The target is a mycothiol-dependent maleylpyruvate isomerase metal-binding domain-containing protein from Streptomyces.

Target sequence: MNEPWDSLVSAAAEDSAALLEKCAGDWSRPAGELTWSCTQTVDHLSQAVYGYAALLIARPTDRYVALRVAMDASAPADEIAESVRIGGTLLAQTVRTTDPGAWAWHPWGPGDASAFAAAGALELLVHSRDIAQGFGIEAALDGELCAPVVDRLFPEAPSGQRPADTLLWCAGRIALPGLPRRTDWRWDGTAR

Starting minibinder sequence: MLTPEETVEATREARDAGDKEAVDALLKTFTLESSQALFLTGDVRLFQFVMKAAPKYGIKPPT

Co-folded model of the target and the binder:
Amino acid sequence: MNEPWDSLVSAAAEDSAALLEKCAGDWSRPAGELTWSCTQTVDHLSQAVYGYAALLIARPTDRYVALRVAMDASAPADEIAESVRIGGTLLAQTVRTTDPGAWAWHPWGPGDASAFAAAGALELLVHSRDIAQGFGIEAALDGELCAPVVDRLFPEAPSGQRPADTLLWCAGRIALPGLPRRTDWRWDGTAR
Amino acid sequence: MLTPEETVEATREARDAGDKEAVDALLKTFTLESSQALFLTGDVRLFQFVMKAAPKYGIKPPT
């Protein structure tokens, strides 16, 4: 049952990479409203995506794996985007081949392939938008990609809003009508 | 009031000293910004140590 989840990761990575390719210039600027620079943000994004793949391969029950992936801060935007596509490809292929019942430890609770696929897509979509905002580039997230991420990770998400806006609210980026911006959010990978 | 970076460094020092009381006190103060600063150090062993404790202290992984 991992087929739609591997495709979700691949599509999120392609959208992310395509957006990052447009971000030419000084990556030391803040990523959106984050305190992180764009360089620091893509470094974290890369670690998250490679890390989720590593978790699904190693399947530790009580810890992260001893792996740190770092982005070359001096690389041009097209090479940074290539690295994001590589991470997305590795995670998607790992998700595709992971048994549906397999899981790994995560600080927010155990995750299976669908949880880490959705979490990886969240990282790709939301952080690439943060970076694009640092460059003054408007990024409209693909609602067809955002909807399954919201459904899988945010059971308490509000209804009646566009899926992209819902995901951004769930991840603490925007307010919604009658709902102030979240300041303390987490995703829930519990199998359902 | 320690900065996120100072919290990370103090946590490393307390762990290395075996000072469990200091580690407990510091981990109770860990914010998302502390986790972000920890990640940026590249100290994999400290990252594993803190993230393993994260469920107990409500510590958020970097996001």

The structures and binding outcomes here are all predictions, with no experimental measurements behind them.

## Candidate 1

Q: The binder's F39 rests against target D43, H44, Q47 and R68, its K60 pairs with target D184, and its P61 touches target P107 and W108. How does a candidate with F39M, K60E and P61N compare with the starting baseline?

A: It probably underperforms by a wide margin, and no reliable binding mode emerges. K60E may set two negative charges against each other, but we cannot single out one of three changes.

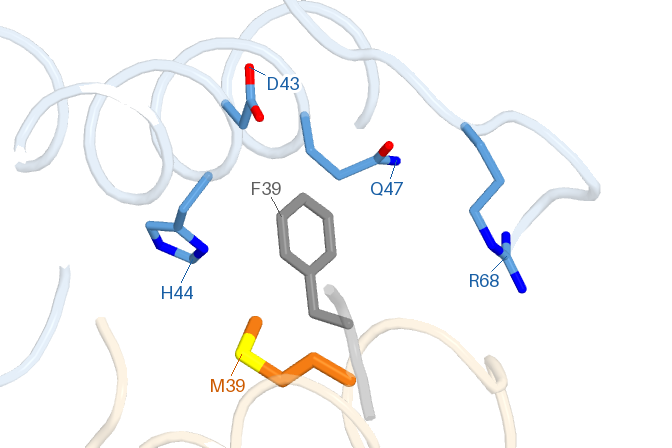
F39M near target D43, H44, Q47 and R68, with the old side chain gray, the new one orange and target residues blue. Throughout, dashed lines are the polar contacts of just the one model drawn; the description keeps to bonds found in a majority of the models.

## Candidate 2

Q: K60, in the binder's tail loop, forms a salt bridge with target D184. Would K60L hurt binding?

A: Yes, it is predicted to hurt. Leucine settles against target W108 and R186, which apparently does not repay the lost charge pair. Binder Q48 also loses touch with target A66, and binder P55 with target W105. We keep lysine.

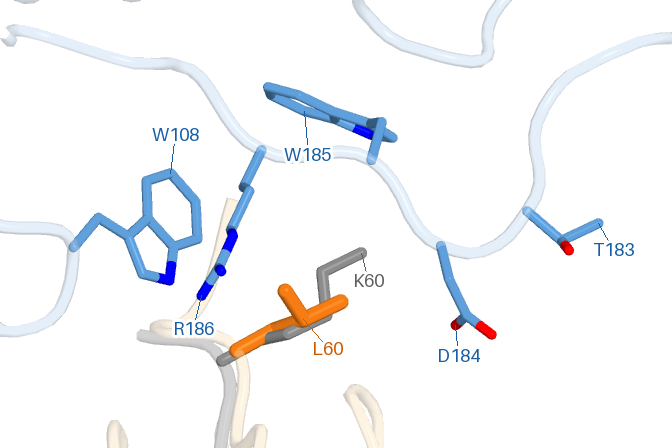
K60L beside target W108, D184 and R186.

## Candidate 3

Q: Binder F39 covers the patch around target H44. In the binder's fourth helix, F47 leans on target Y64, while Q48 hydrogen-bonds to that tyrosine's backbone and touches target A66. Is binding lower or higher after F39I, F47Y and Q48H?

A: Much lower, by prediction, and the binder cannot be placed with confidence. Histidine may not reproduce glutamine's hydrogen bond, though either other change could be enough to explain the loss.

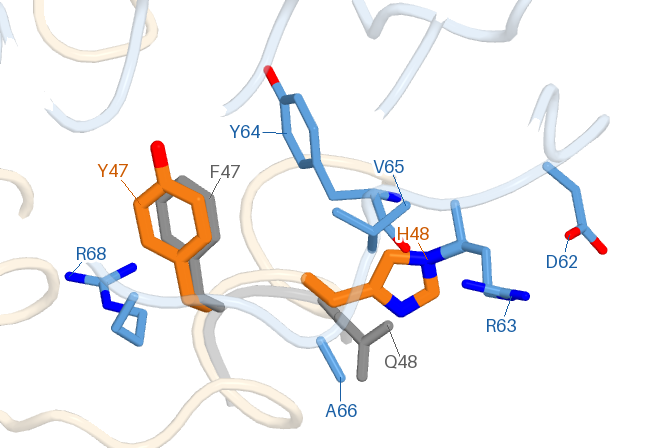
Q48H and F47Y near target R63, Y64 and A66.

## Candidate 4

Q: Now take F39I alone, in the binder's third helix, replacing the ring that meets target D43, H44, Q47 and R68. How does it fare against the baseline?

A: It probably falls far short, with no dependable fit to the target. Isoleucine is hydrophobic too, but it is shorter and branches next to the backbone, so reach or shape may be the problem. This change could account for candidate 3, though that does not clear the other two.

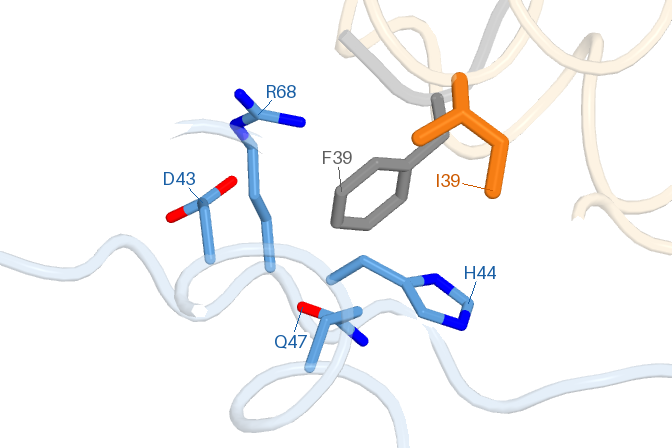
F39I facing target D43, H44, Q47 and R68.

## Candidate 5

Q: Binder Q36 touches target W36, binder Q48 engages target A66 and the Y64 backbone, and binder P55 lies against target W105 and P107. Would Q36N, Q48E and P55M weaken binding?

A: Yes, a large loss is expected, and the complex is too uncertain to read contacts from. Glutamate lacks glutamine's hydrogen-bond donor, and methionine may crowd the space proline fills, but their effects cannot be separated here.

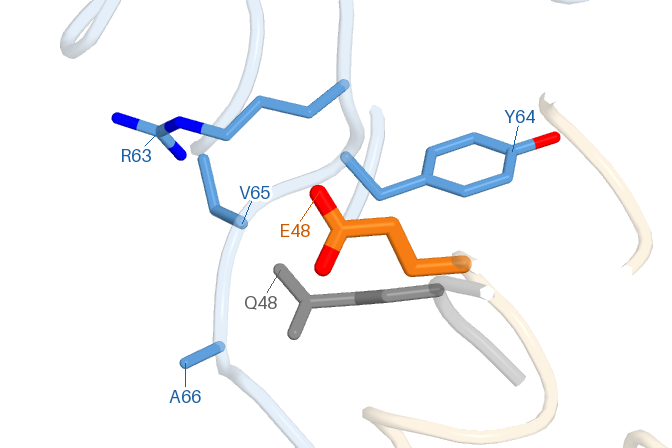
Q48E alongside target R63, Y64, V65 and A66.

## Candidate 6

Q: P61, in the binder's tail, nestles against target P107 and W108. Does P61Y lower or raise binding?

A: It lowers predicted binding sharply, leaving no convincing bound arrangement. Proline is compact and restricts the backbone, so tyrosine may both loosen the tail and overfill the site. Our baseline is still the starting design.

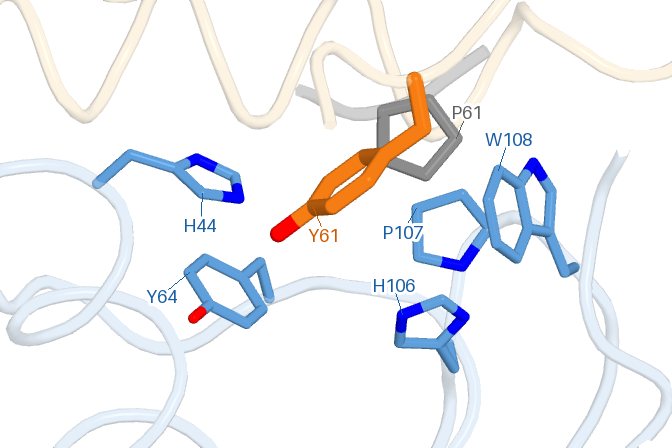
P61Y near target Y64, H106, P107 and W108.

## Candidate 7

Q: Return to binder F39 and its target neighbors D43, H44, Q47 and R68. How does F39E measure up to the baseline?

A: It probably outperforms it. Glutamate gives up the ring's broad contact, but stays against target H44 and gains a hydrogen bond to it. These target residues are all polar or charged, so a well-placed acceptor plausibly suits them better than a hydrophobic ring. F39E joins the baseline.

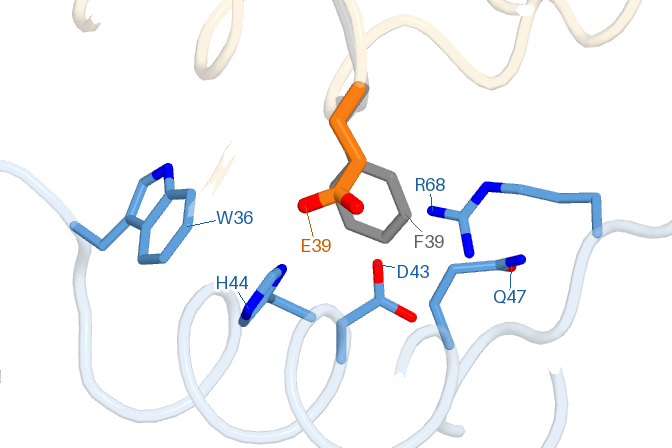
F39E among target W36, D43, H44, Q47 and R68.

## Candidate 8

Q: D24, in the binder's second helix, has no lasting contact with the target. Would D24S hurt how the binder sticks?

A: Yes, it is predicted to hurt badly, and the binder no longer finds a clear position. The contacts do not explain why. The baseline stays as it is.

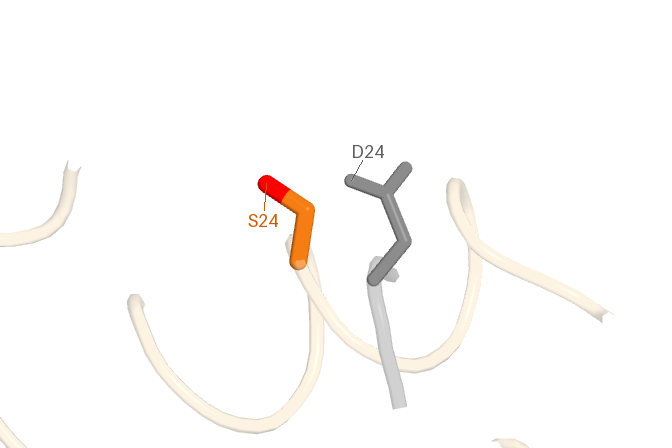
D24S, with the variant laid onto the earlier design's pose and no target residue close enough to draw.

## Candidate 9

Q: L40, in the binder's third helix, sits against target Q40. Is binding weaker or stronger after L40R?

A: Far weaker, according to the prediction, with no trustworthy complex to inspect. Arginine is long and costly to pull out of water, which may make it a poor substitute for a snug leucine. A polar neighbor does not automatically call for a charge.

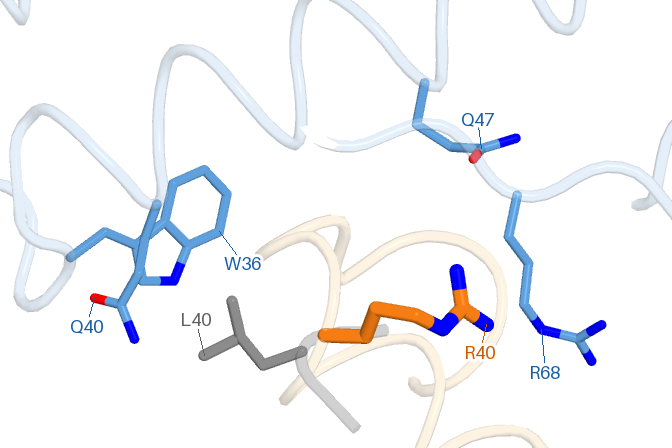
L40R near target W36, Q40, Q47 and R68.

## Candidate 10

Q: Binder V44 contacts target A66 and R68, binder A54 only grazes target P107, and the binder's terminal T63 lies against target W108 and W185. How do V44N, A54W and T63Y together compare with the baseline?

A: They probably do much worse, and the binder's placement becomes uncertain. Two large rings may crowd the interface, and asparagine may be too polar beside target A66. Neither idea is tested separately.

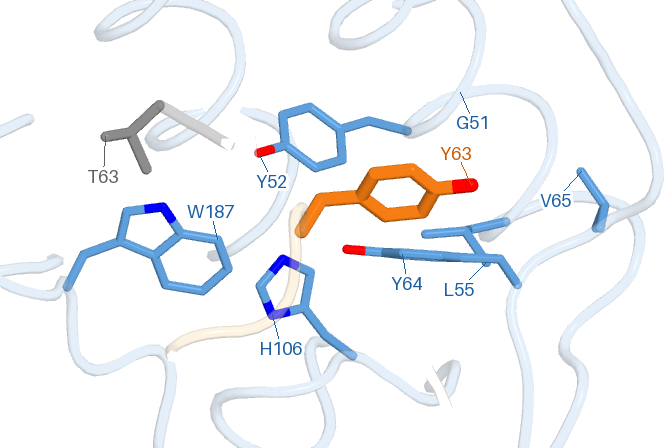
T63Y, with the variant laid onto the earlier design's pose, near target Y52, Y64, H106 and W187.

## Candidate 11

Q: K52, in the binder's fourth helix, makes a salt bridge with target D62. Would K52R harm binding?

A: Yes, predicted binding drops. Arginine keeps the bridge, adds a hydrogen bond to the target D62 backbone and touches target R63. Bringing two arginines together may carry a cost, though the contacts give no clear cause. More contacts need not mean a better design, and lysine stays.

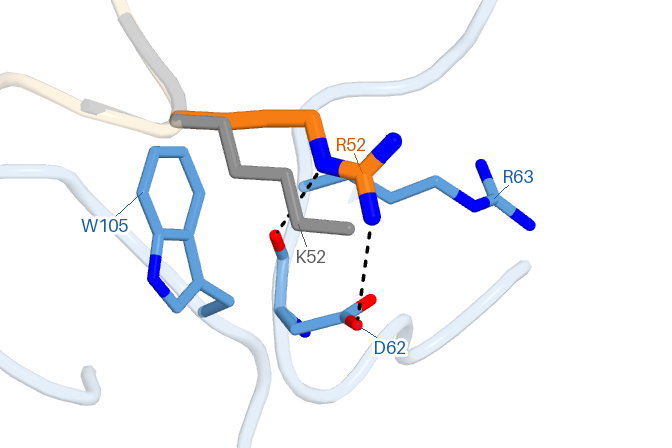
K52R beside target D62, R63 and W105.

## Candidate 12

Q: Binder V44, in the fourth helix, touches target A66 and R68, while binder D24 and T41 make no persistent target contact. Is binding lower or higher after D24S, T41S and V44A?

A: Higher, by prediction. Binder A44 now meets target A66 and L67, and neither serine engages the target steadily. Binder E39 gains contact with target Q47, while binder Q48 shifts its packing from target Y64 to R63.

The smaller alanine may let the helix seat differently, but no candidate isolates it. Notice that D24S, so damaging alone, is tolerated in this company. All three changes enter the baseline.

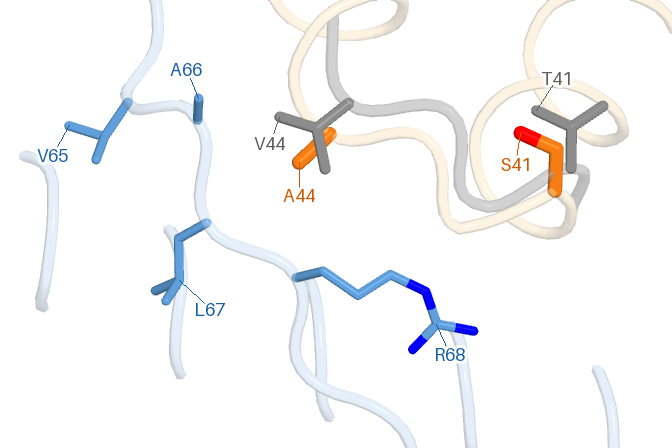
V44A and T41S near target V65, A66, L67 and R68.

## Candidate 13

Q: S34, in the binder's third helix, has no regular partner on the target. How does S34D stand against the baseline?

A: It probably does better. Aspartate finds no steady partner either, so direct contacts do not explain the gain. An effect on the binder's charge or helix is possible. We carry S34D forward.

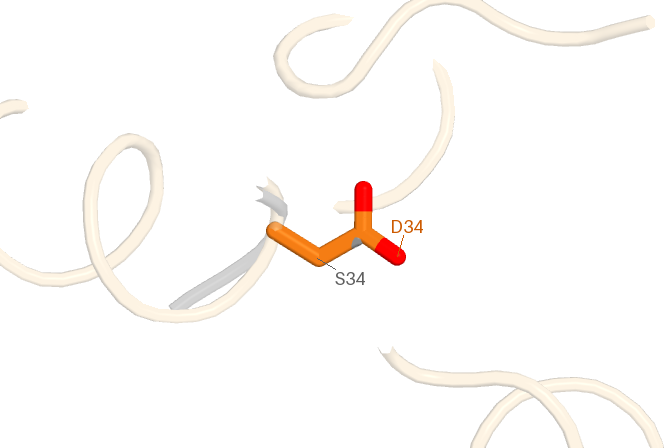
S34D, with no target residue close enough to draw.

## Candidate 14

Q: R15, in the binder's first helix, makes no sustained target contact. Would R15K hurt binding?

A: No, the prediction shows no real effect. Lysine also stays off the interface and preserves the positive charge, which probably explains the tie. We retain arginine.

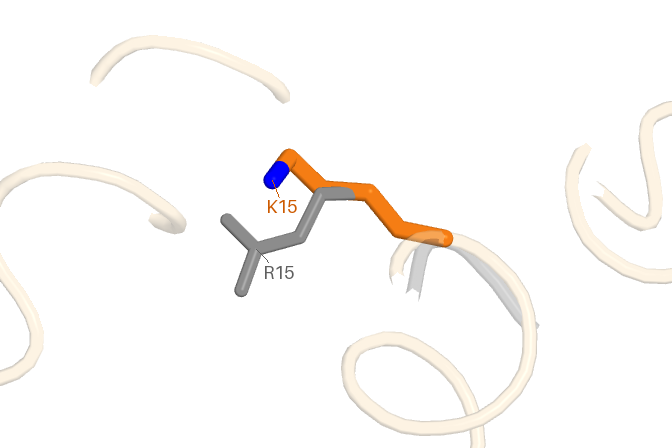
R15K, with no target residue within drawing range.

## Candidate 15

Q: Binder T7, L32 and K56 lie in the first, third and fourth helices, none consistently touching the target. Does binding fall or rise with T7V, L32E and K56E?

A: It is predicted to fall steeply. The new residues make no steady target contacts, yet binder K60 loses its salt bridge to target D184 and rests on target W108 instead. The added negative charge, or the loss of leucine, may disturb the binder and reposition its tail. None of these changes is kept.

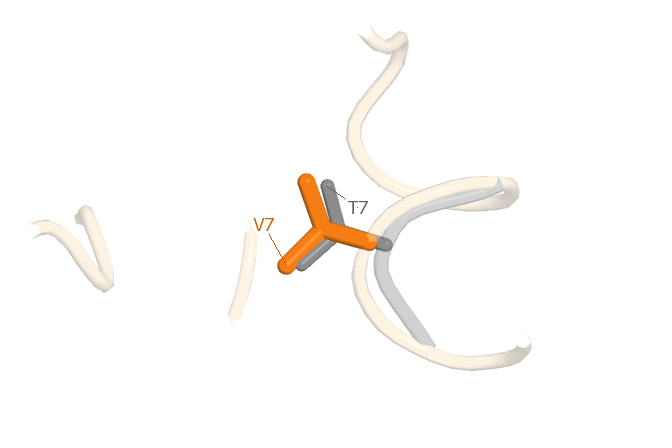
T7V, with no target residue near enough to show.

## Candidate 16

Q: Binder E39 hydrogen-bonds to target H44 and lies against both it and target Q47. How does E39V compare with the baseline?

A: It probably underperforms severely, with no credible docking. Valine's side chain cannot make that hydrogen bond, and like isoleucine it branches next to the backbone. Both results suggest that short, branched hydrophobic residues do not suit this site, so glutamate stays.

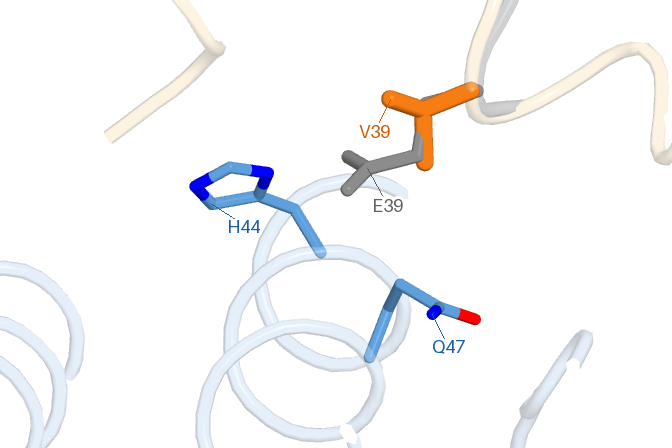
E39V facing target H44 and Q47.

## Candidate 17

Q: Binder T7, in the first helix, has no stable contact with the target. Would T7V alone weaken binding?

A: No, predicted binding is essentially unchanged, and valine likewise stays off the interface. This points toward L32E, K56E or the combination as the trouble in candidate 15. The baseline keeps threonine.

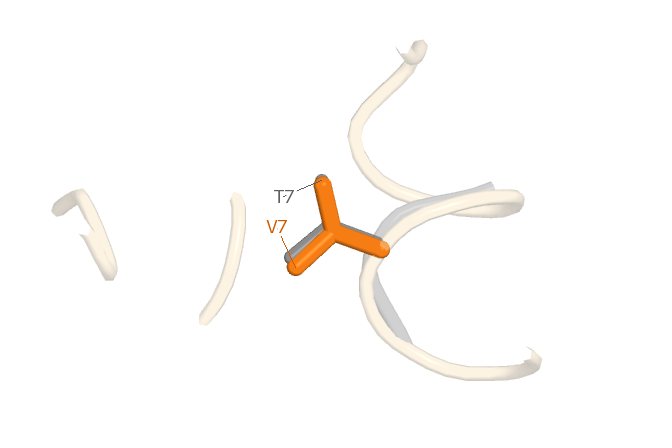
T7V on its own, with no target residue close enough to draw.

## What the target wants

The best design is candidate 13, carrying D24S, S34D, F39E, T41S and V44A. It is predicted to bind far better than the start, with a confidently modelled interface.

Final sequence: MLTPEETVEATREARDAGDKEAVSALLKTFTLEDSQALELSGDARLFQFVMKAAPKYGIKPPT

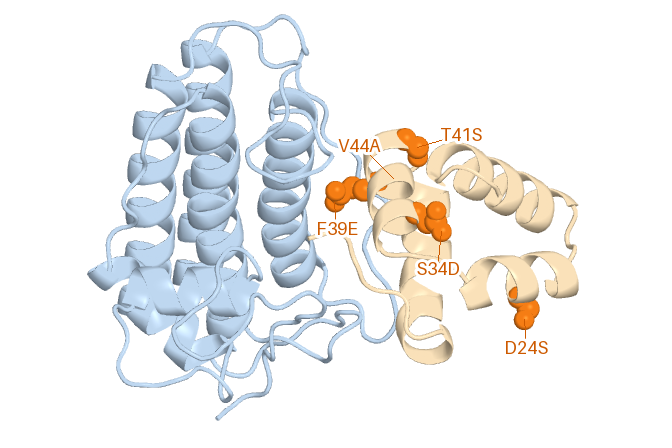
The whole final complex, with the target pale blue, the binder pale orange and side chains that differ from the start as orange spheres.

In the binder's third helix, the predictions favor glutamate at 39, hydrogen-bonded to target H44. Beside it, binder Q36 meets target W36, and a leucine at 40 covers target W36 and Q40.

In the fourth helix, they favor a small alanine at 44 against target A66 and L67, at least alongside the two serine changes. Binder F47 and M51 supply hydrophobic surface for target Y64, and binder Q48 bonds to that tyrosine's backbone. Lysine is preferred to arginine at binder position 52, opposite target D62, while binder P55 fits against target W105 and P107.

In the tail, they favor lysine at 60 to pair with target D184, and compact proline at 61 against target P107 and W108. Binder T63 touches target W108 and W185, with a backbone hydrogen bond to target H127. Several of these residues are changed only in groups, and M51 never, so they may not be the best possible choices.

The predictions argue against isoleucine or valine at binder position 39, arginine at 40, a bulky tyrosine at 61, and changes, near or distant, that cost K60 its salt bridge.